# Antibody variants against the UPF0102 protein CAAU_1667

A tyrosine on the N-terminal helix of the bacterial UPF0102 protein CAAU_1667 marks the site examined here, where both chains of an antibody Fv meet around its ring. Every structure and binding effect described below is a computational prediction, not a measurement.

Target sequence: MFNKKKLGYLGEEIASRYLINKGYLIIQKNFRTKFGEIDIIARDGRYLVFVEVKLRKSLNLGYPREAVDYYKQQRIRNLANLYLAKKRIKDAFIRFDVVEIMLDENENVKSIYLIQNAFE

Starting design: VH: QVQLVQSGAEVKKPGSSVKVSCKASGGTSSLALVHWVRQAPGQGLEWMGGILTNLNIADYNQRFKGRVTITADESTSTAYMELSSLRSEDTAVYYCARTDFPLSSETLDDYWGQGTLVTVSS VL: DIVMTQTPLSLSVTPGQPASISCRSSQSLDLDSDYIYLHWYLQKPGQSPQLLIYFASDRASGVPDRFSGSGSGTDFTLKISRVEAEDVGVYYCMQDYQSPITFGQGTKLEIK

Predicted starting complex, target first:
């Protein structure tokens, strides 16, 4: 099947290039803890942005805008708070974004969709 | 296997522009993420930028901002790098590279074009 | 920009003997990450670069097991257990943790 490290790396590469093109500054990729992970941490203007990357094949569900479920939102919020505490950041403007990457049958990028402020 | 074939060597005057092409052939995948890397004579490797060819989304090394334009033509599976306002220090071999991301493969591999020598002289 | 510093810049080795190349990054390449954003390339004489090692220690397809990578944080090493004539060329470390992508200066390996 697939190498999860390679798949994660692929998603990060595509999403990072896309976000940089949108004016983001990438601070950190793949922030990982025993409680979970945040795929990308970036700055967009005054916002410190925590980004979830979703990589999908078009033949499966094909939706560019899928909601992040409540439990995953809570996990991401908790990880964001952990990051802020670890970096001793105070009084930051926080945002949660989603990048959804669609691949075709040949594993070429078909589309990328950025959902800014996907949840609070 | 994907093969990357680049356009031929060029000799240019200072102040002019050069446009190097990189055509993918072979395999079932076309170019998705292409990087451009240059190498001045006797020097190391320097990343210039990259492009998501399917979406024509490029990113650049800020050292080249304003002089480098990277584009792609999905219909011909060809990526392009254009460097403007050429200087003598732009004399280098210019490479295109694609990292192969087949989801079924256990390894991460890449493919490089043969390189394109651009000589800038008065 | 993350600066990548290689040592030595030149290396002459008798065939069959080991070789070791060091790469140091100006910032950690694996801080709180699943994998190490450090890769090694070989550019043989007259050829384009080719990927040798990715994620600091994983060999690319077709790379002999006499090549091994190790290291973490800011210090990385490429080792060749028994150098062969076909190993001649320039070795580069590269990081893609942070844009722009940056390479080390290169280490030229020659056969005595």
């Amino acid at each position: 099947m697939f190498n999860k490290k390679k798949l994660g790396y692929l998603g990060e590469e595509i999403a990072s290039r896309y976000l940089i093109n949108k004016g983001y500054l990438i601070i950190q990729k793949n922030f990982r803890t025993k409680f979970g992970e945040i795929d990308i941490i970036a700055r967009d203007g005054r916002y410190l942005v925590f980004v979830e990357v979703k990589l999908r094949k078009s033949l499966n569900l094909g939706y560019p805008r899928e909601a992040v479920d409540y439990y995953k939102q809570q996990r991401i919020r908790n990880l964001a708070n952990l990051y802020l505490a670890k970096k001793r950041i105070k009084d930051a403007f926080i945002r949660f974004d989603v990048v959804e990457i669609m691949l075709d049958e040949n594993e070429n990028v078909k589309s990328i969709y950025l959902i800014q402020n996907a949840f609070e | 296997q994907v093969q990357l074939v680049q356009s031929g060597a060029e000799v240019k005057k200072p102040g002019s522009s050069v446009k190097v092409s990189c055509k993918a052939s072979g395999g079932t995948s076309s170019l998705a993420l292409v990087h451009w890397v240059r190498q001045a004579p006797g020097q190391g490797l320097e990343w210039m930028g990259g492009i998501l060819t399917n979406l024509n989304i490029a990113d650049y090394n800020q050292r080249f901002k304003g002089r480098v334009t990277i584009t792609a033509d999905e219909s011909t599976s060809t990526a392009y790098m254009e460097l403007s306002s050429l200087r003598s220090e732009d004399t280098a071999v210019y490479y295109c590279a694609r990292t192969d991301f087949p989801l079924s493969s256990e390894t991460l591999d890449d493919y490089w074009g043969q390189g394109t020598l651009v000589t800038v002289s008065s | 920009d993350i600066v990548m510093t290689q040592t030595p810049l030149s290396l002459s080795v008798t065939p069959g003997q080991p070789a070791s190349i060091s790469c140091r990054s100006s910032q950690s390449l694996d801080l709180d990450s699943d994998y190490i954003y450090l890769h090694w390339y070989l550019q043989k004489p007259g050829q384009s670069p080719q990927l040798l090692i990715y994620f600091a220690s994983d060999r690319a397809s077709g790379v002999p097991d006499r090549f091994s990578g190790s290291g973490s944080g800011t210090d990385f090493t490429l080792k060749i257990s028994r150098v062969e004539a076909e190993d001649v060329g320039v070795y580069y470390c590269m990081q893609d943790y942070q844009s722009p992508i940056t390479f080390g200066q290169g280490t030229k390996l020659e056969i005595k």

Antibody residues are marked HC (heavy chain) or LC (light chain), and unmarked residues belong to the target. Numbering is sequential along each chain. Each design is made from and compared with the current lead, initially the starting design.

## Light-chain loops around Tyr9

LC Asp96Trp ranks worse. The CDR-L3 aspartate hydrogen-bonds to Tyr9 and, through its backbone, to Lys29, despite lying near the like-charged Glu13. The mutant cannot be placed reliably, but tryptophan is probably too large for this polar niche.

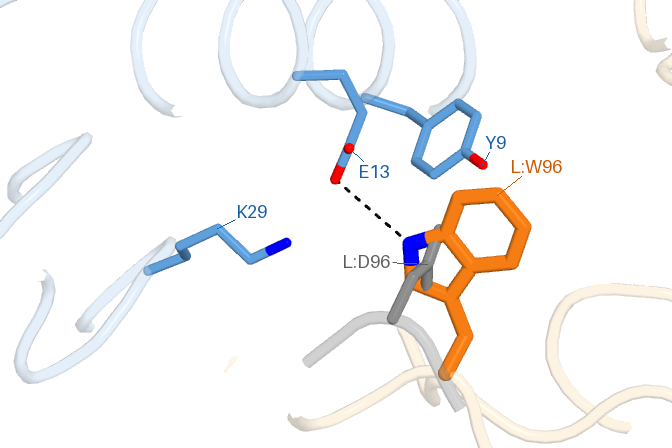
LC Asp96Trp, with the old side chain in gray, the new one in orange, and target Tyr9, Glu13 and Lys29 in blue. In every panel, a dashed line is a polar contact in that particular model; the discussion ignores those that don't recur across predictions.

With LC Tyr35Lys/Tyr37Asp, predicted binding is weaker. Both CDR-L1 tyrosines lie against Tyr9 and hydrogen-bond to Glu12. No dependable complex emerges. Lost aromatic packing and a new acid near Glu12 are plausible causes, though the mutations cannot be separated.

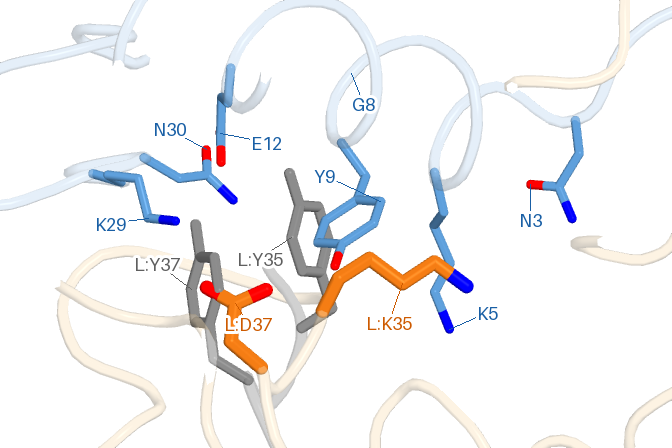
LC Tyr35Lys/Tyr37Asp laid onto the current lead's pose, near target Lys5, Tyr9, Glu12 and Lys29.

HC Ala32Phe/LC Phe55Val is predicted to be damaging. The alanine makes no persistent target contact, whereas LC Phe55 covers Lys5 and Tyr9. The mutant's arrangement is uncertain: valine may fall short of that surface, or the added phenylalanine may crowd CDR-H1.

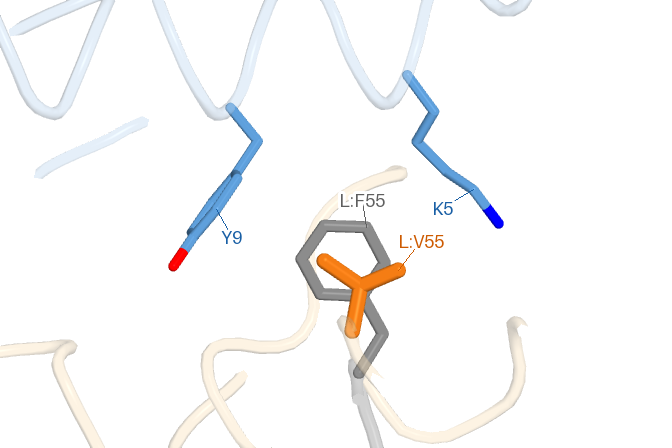
LC Phe55Val beside target Lys5 and Tyr9.

The predicted effect of LC Asp32Tyr is negative. The aspartate rests against Phe31, shares a backbone hydrogen bond with Arg32 and forms a salt bridge with Lys86. Tyrosine lacks the charge for that bridge, a possible explanation in the absence of a trustworthy mutant structure.

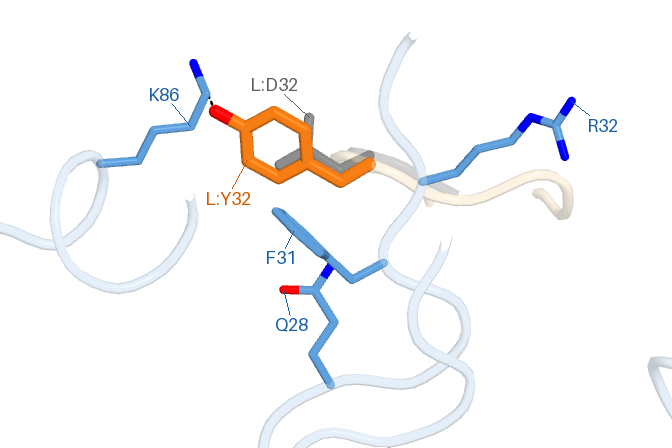
LC Asp32Tyr with target Phe31, Arg32 and Lys86.

HC Ala58Gly/LC Tyr35Phe ranks worse, and its binding mode is unresolved. Phenylalanine keeps the ring but lacks the hydroxyl that bonds to Glu12. HC Ala58 has no stable target contact here, yet glycine could loosen CDR-H2, so either mutation may be responsible.

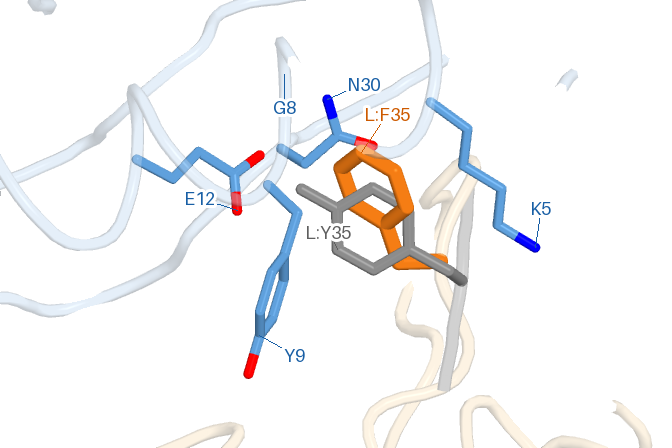
LC Tyr35Phe among target Lys5, Tyr9 and Glu12.

## Heavy-chain loops along the helix

Predicted binding is stronger with HC Ile57Leu, which becomes the current lead. Leucine keeps the contacts with Tyr18 and Asn21 and adds Arg17, while HC Leu103 loses contact with Leu7. Moving the branch point outward probably lets an equally sized side chain reach the arginine's aliphatic stem.

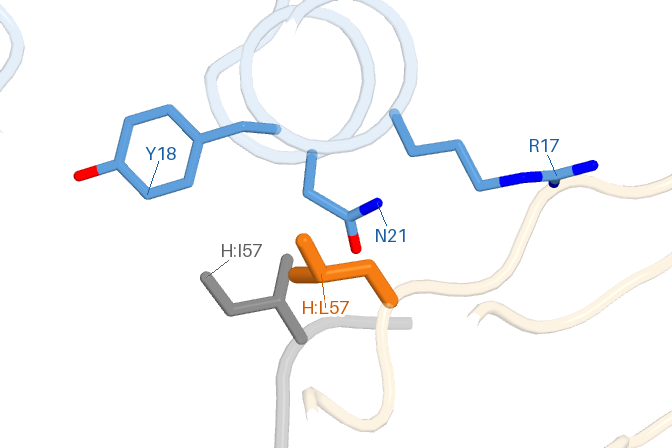
HC Ile57Leu with target Arg17, Tyr18 and Asn21.

HC Leu52Val/LC Ser33Asp ranks far worse and yields no credible complex. In the current lead, the leucine touches Ile14 and Arg17, and the serine touches Asn30. Valine may leave a gap against the helix, and aspartate may overload an already acidic CDR-L1.

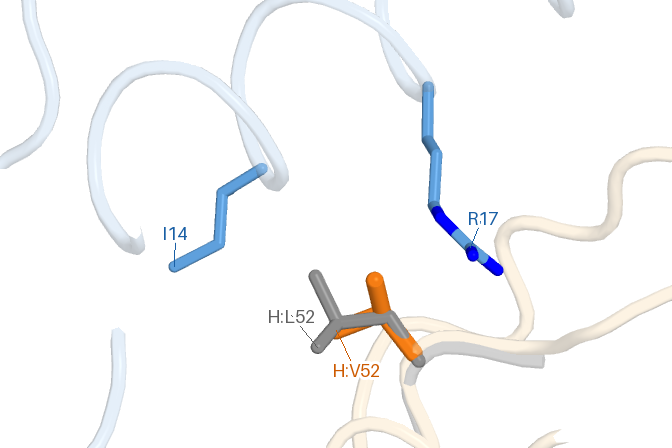
HC Leu52Val beside target Ile14 and Arg17.

HC Leu31Ile is predicted to be tolerated, ranking about the same, and is not retained. This CDR-H1 side chain trades Leu10 for Val109, apparently an even hydrophobic exchange. Elsewhere, HC Leu108 loses Tyr9 and LC Tyr97 loses Gln28.

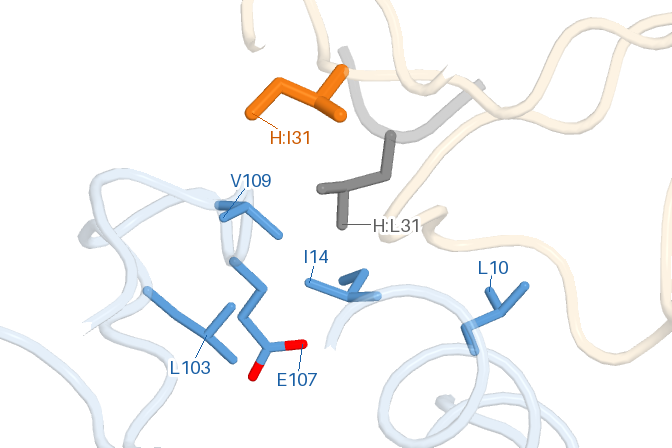
HC Leu31Ile among target Leu10, Ile14 and Val109.

For HC Pro102Trp/Thr107Glu, the predicted effect is strongly negative. Both original residues hydrogen-bond to Lys6 through their backbones. The mutant's contacts cannot be assigned, but replacing the rigid proline or adding a charge may disturb the CDR-H3 shape that aligns these bonds.

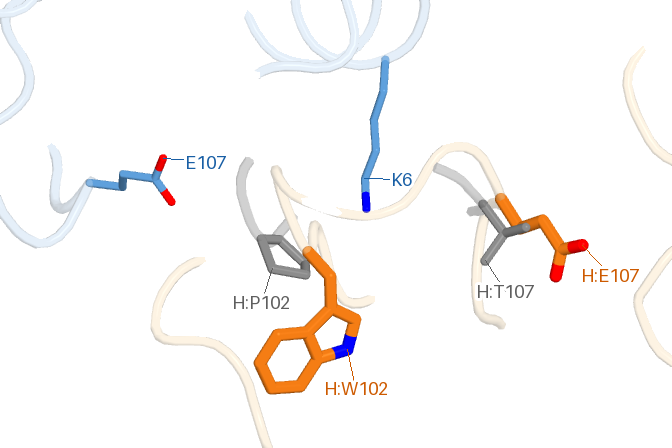
HC Pro102Trp/Thr107Glu with target Lys6 and Glu107.

## Charged edges and the helix face

LC Asp34Arg/Tyr97Ala leaves predicted binding about unchanged, so the current lead stands. The aspartate pairs with Arg32 while sitting near Glu37. Arginine instead pairs with Glu37 and makes a backbone hydrogen bond to Asn30, suggesting that this edge offers a partner for either charge. The alanine gives up the tyrosine's packing against Gln28 and only grazes Lys29.

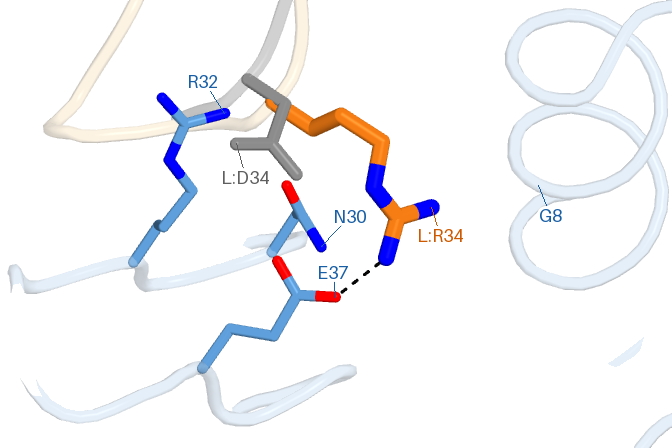
LC Asp34Arg with target Asn30, Arg32 and Glu37.

The predicted effect of HC Asp59Leu is neutral, and it is not carried forward. Leucine keeps the Ile20 contact and adds Arg17, and LC Asp96 no longer lies close to Glu13. Losses may offset these changes: HC Ala58 drops its backbone hydrogen bond to Asn21, and LC Tyr97 leaves Gln28.

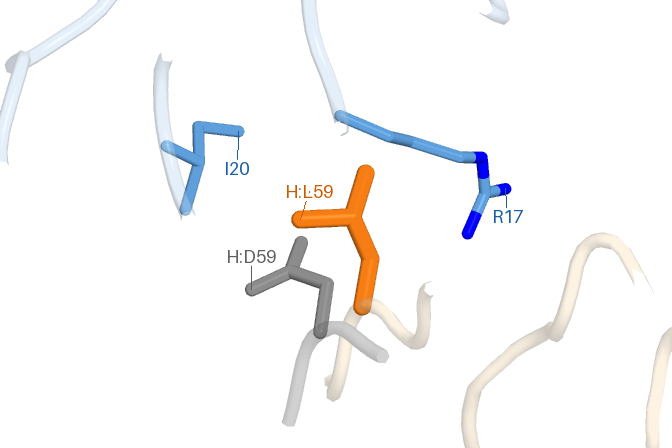
HC Asp59Leu beside target Arg17 and Ile20.

HC Leu52Tyr/Ala58Tyr is predicted to be damaging. The leucine lies against Ile14 and Arg17, and the alanine backbone bonds to Asn21. No firm placement is obtained for the mutant, perhaps because one or both rings are too bulky for CDR-H2's close approach to the helix.

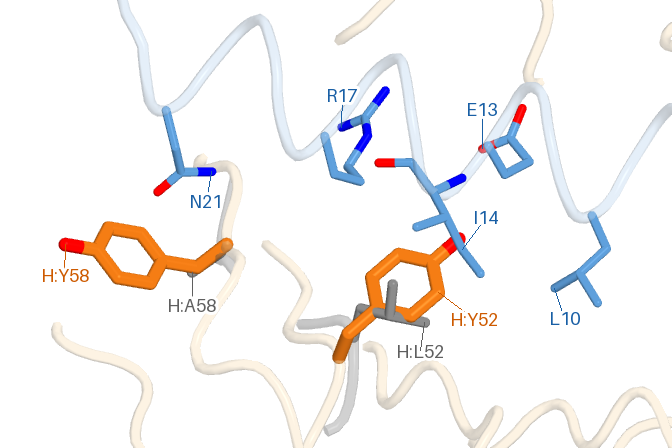
HC Leu52Tyr/Ala58Tyr along target Ile14, Arg17 and Asn21.

Predicted binding is much weaker with LC Tyr35His. The tyrosine contacts Lys5, Tyr9, Glu12 and Asn30, hydrogen-bonding to Glu12 and the Tyr9 backbone. Although the mutant geometry is undetermined, the shorter histidine probably cannot provide both this packing and this reach.

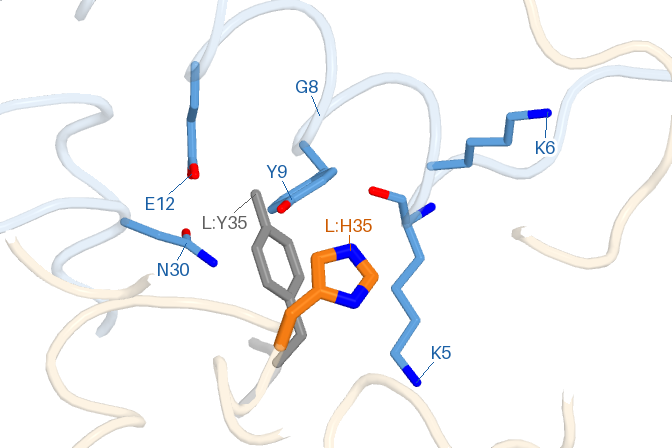
LC Tyr35His laid onto the current lead's pose, near target Lys5, Tyr9, Glu12 and Asn30.

## The strand and the flanks of the helix

LC Gln98Leu ranks better and becomes the current lead. Glutamine only brushes Ile27, whereas leucine settles against Ile26 and Ile27, a nonpolar patch that likely suits it better. LC Tyr97 gains hydrogen bonds with Lys29, and HC Leu103 regains Leu7. Meanwhile, LC Asp32 loses its bonds to Arg32 and Lys86, and LC Asp34 loses its packing against Arg32. The Lys86 bridge thus appears dispensable and may not fully explain the LC Asp32Tyr result.

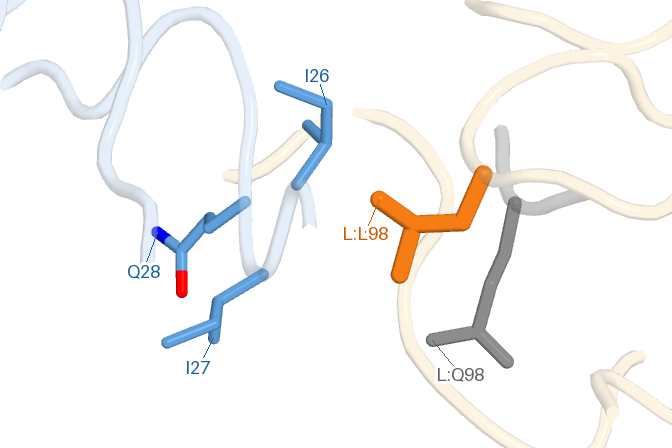
LC Gln98Leu with target Ile26, Ile27 and Gln28.

HC Leu31Ile/LC Asp30Gly is predicted to be advantageous, and both mutations enter the current lead. Isoleucine keeps Leu10 and exchanges Ile14 for Val109. Neighboring HC Ser30 gains contact with Asn108 and a hydrogen bond to the Glu107 backbone, while LC Leu31 loses Gln28. Neither residue at LC 30 steadily touches the target, so contacts do not explain its role. Because HC Leu31Ile alone is neutral in an earlier background, the gain cannot be assigned to either mutation.

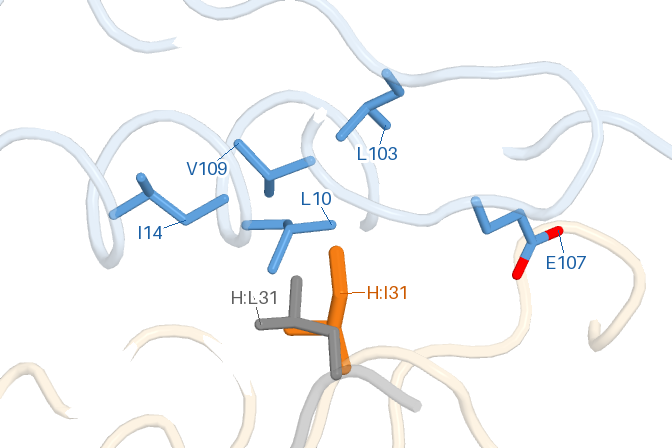
HC Leu31Ile with target Leu10, Ile14, Glu107 and Val109.

With LC Asp32Asn/Phe55Leu, the predicted effect is negative, and the current lead is kept. Asparagine loses a marginal contact with Arg32, while leucine still meets Lys5 and Tyr9. The cost may be indirect: LC Asp34 loses its Arg32 salt bridge, LC Tyr35 its packing against Tyr9, and HC Ile31 its Leu10 contact.

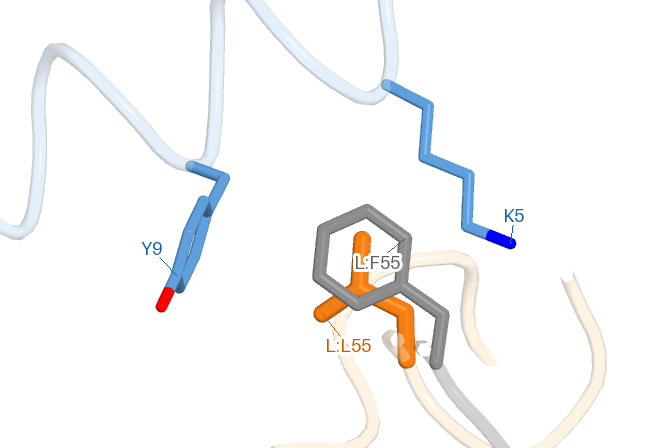
LC Phe55Leu beside target Lys5 and Tyr9.

## The assembled interface

The best design carries HC Leu31Ile/Ile57Leu and LC Asp30Gly/Gln98Leu. It ranks far better than the starting design, and its interface is predicted with confidence.

Final design: VH: QVQLVQSGAEVKKPGSSVKVSCKASGGTSSIALVHWVRQAPGQGLEWMGGILTNLNLADYNQRFKGRVTITADESTSTAYMELSSLRSEDTAVYYCARTDFPLSSETLDDYWGQGTLVTVSS VL: DIVMTQTPLSLSVTPGQPASISCRSSQSLGLDSDYIYLHWYLQKPGQSPQLLIYFASDRASGVPDRFSGSGSGTDFTLKISRVEAEDVGVYYCMQDYLSPITFGQGTKLEIK

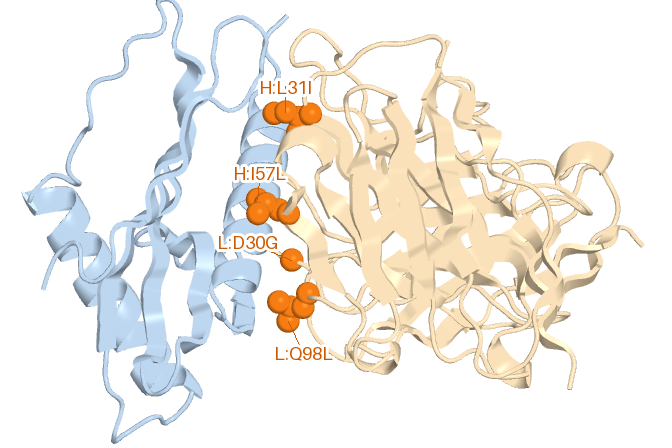
The final complex, with the target in pale blue, the antibody in pale orange and side chains that differ from the start as orange spheres.

The predictions favor an aromatic and hydrophobic enclosure for Tyr9, formed by HC Phe101, HC Leu108, LC Tyr35, LC Tyr37 and LC Phe55. The two tyrosines also hydrogen-bond to Glu12, and the compact LC Asp96 bonds to Tyr9 itself. CDR-H3 presents its backbone to Lys6, while LC Asp58 and LC Asp34 pair with Lys5 and Arg32.

Around this core, medium-sized aliphatic side chains are favored: leucine at HC 52 and HC 57 along the helix, leucine at LC 98 against Ile26 and Ile27, and isoleucine or leucine at HC 31. HC 59 and LC 34 appear more permissive. The predictions argue against histidine at LC 35 and bulky aromatics at LC 32 or LC 96. Less certainly, since the evidence comes from paired mutations, they also disfavor resizing HC Leu52, removing the rings at LC 37 or LC 55, and altering the CDR-H3 residues that hold Lys6.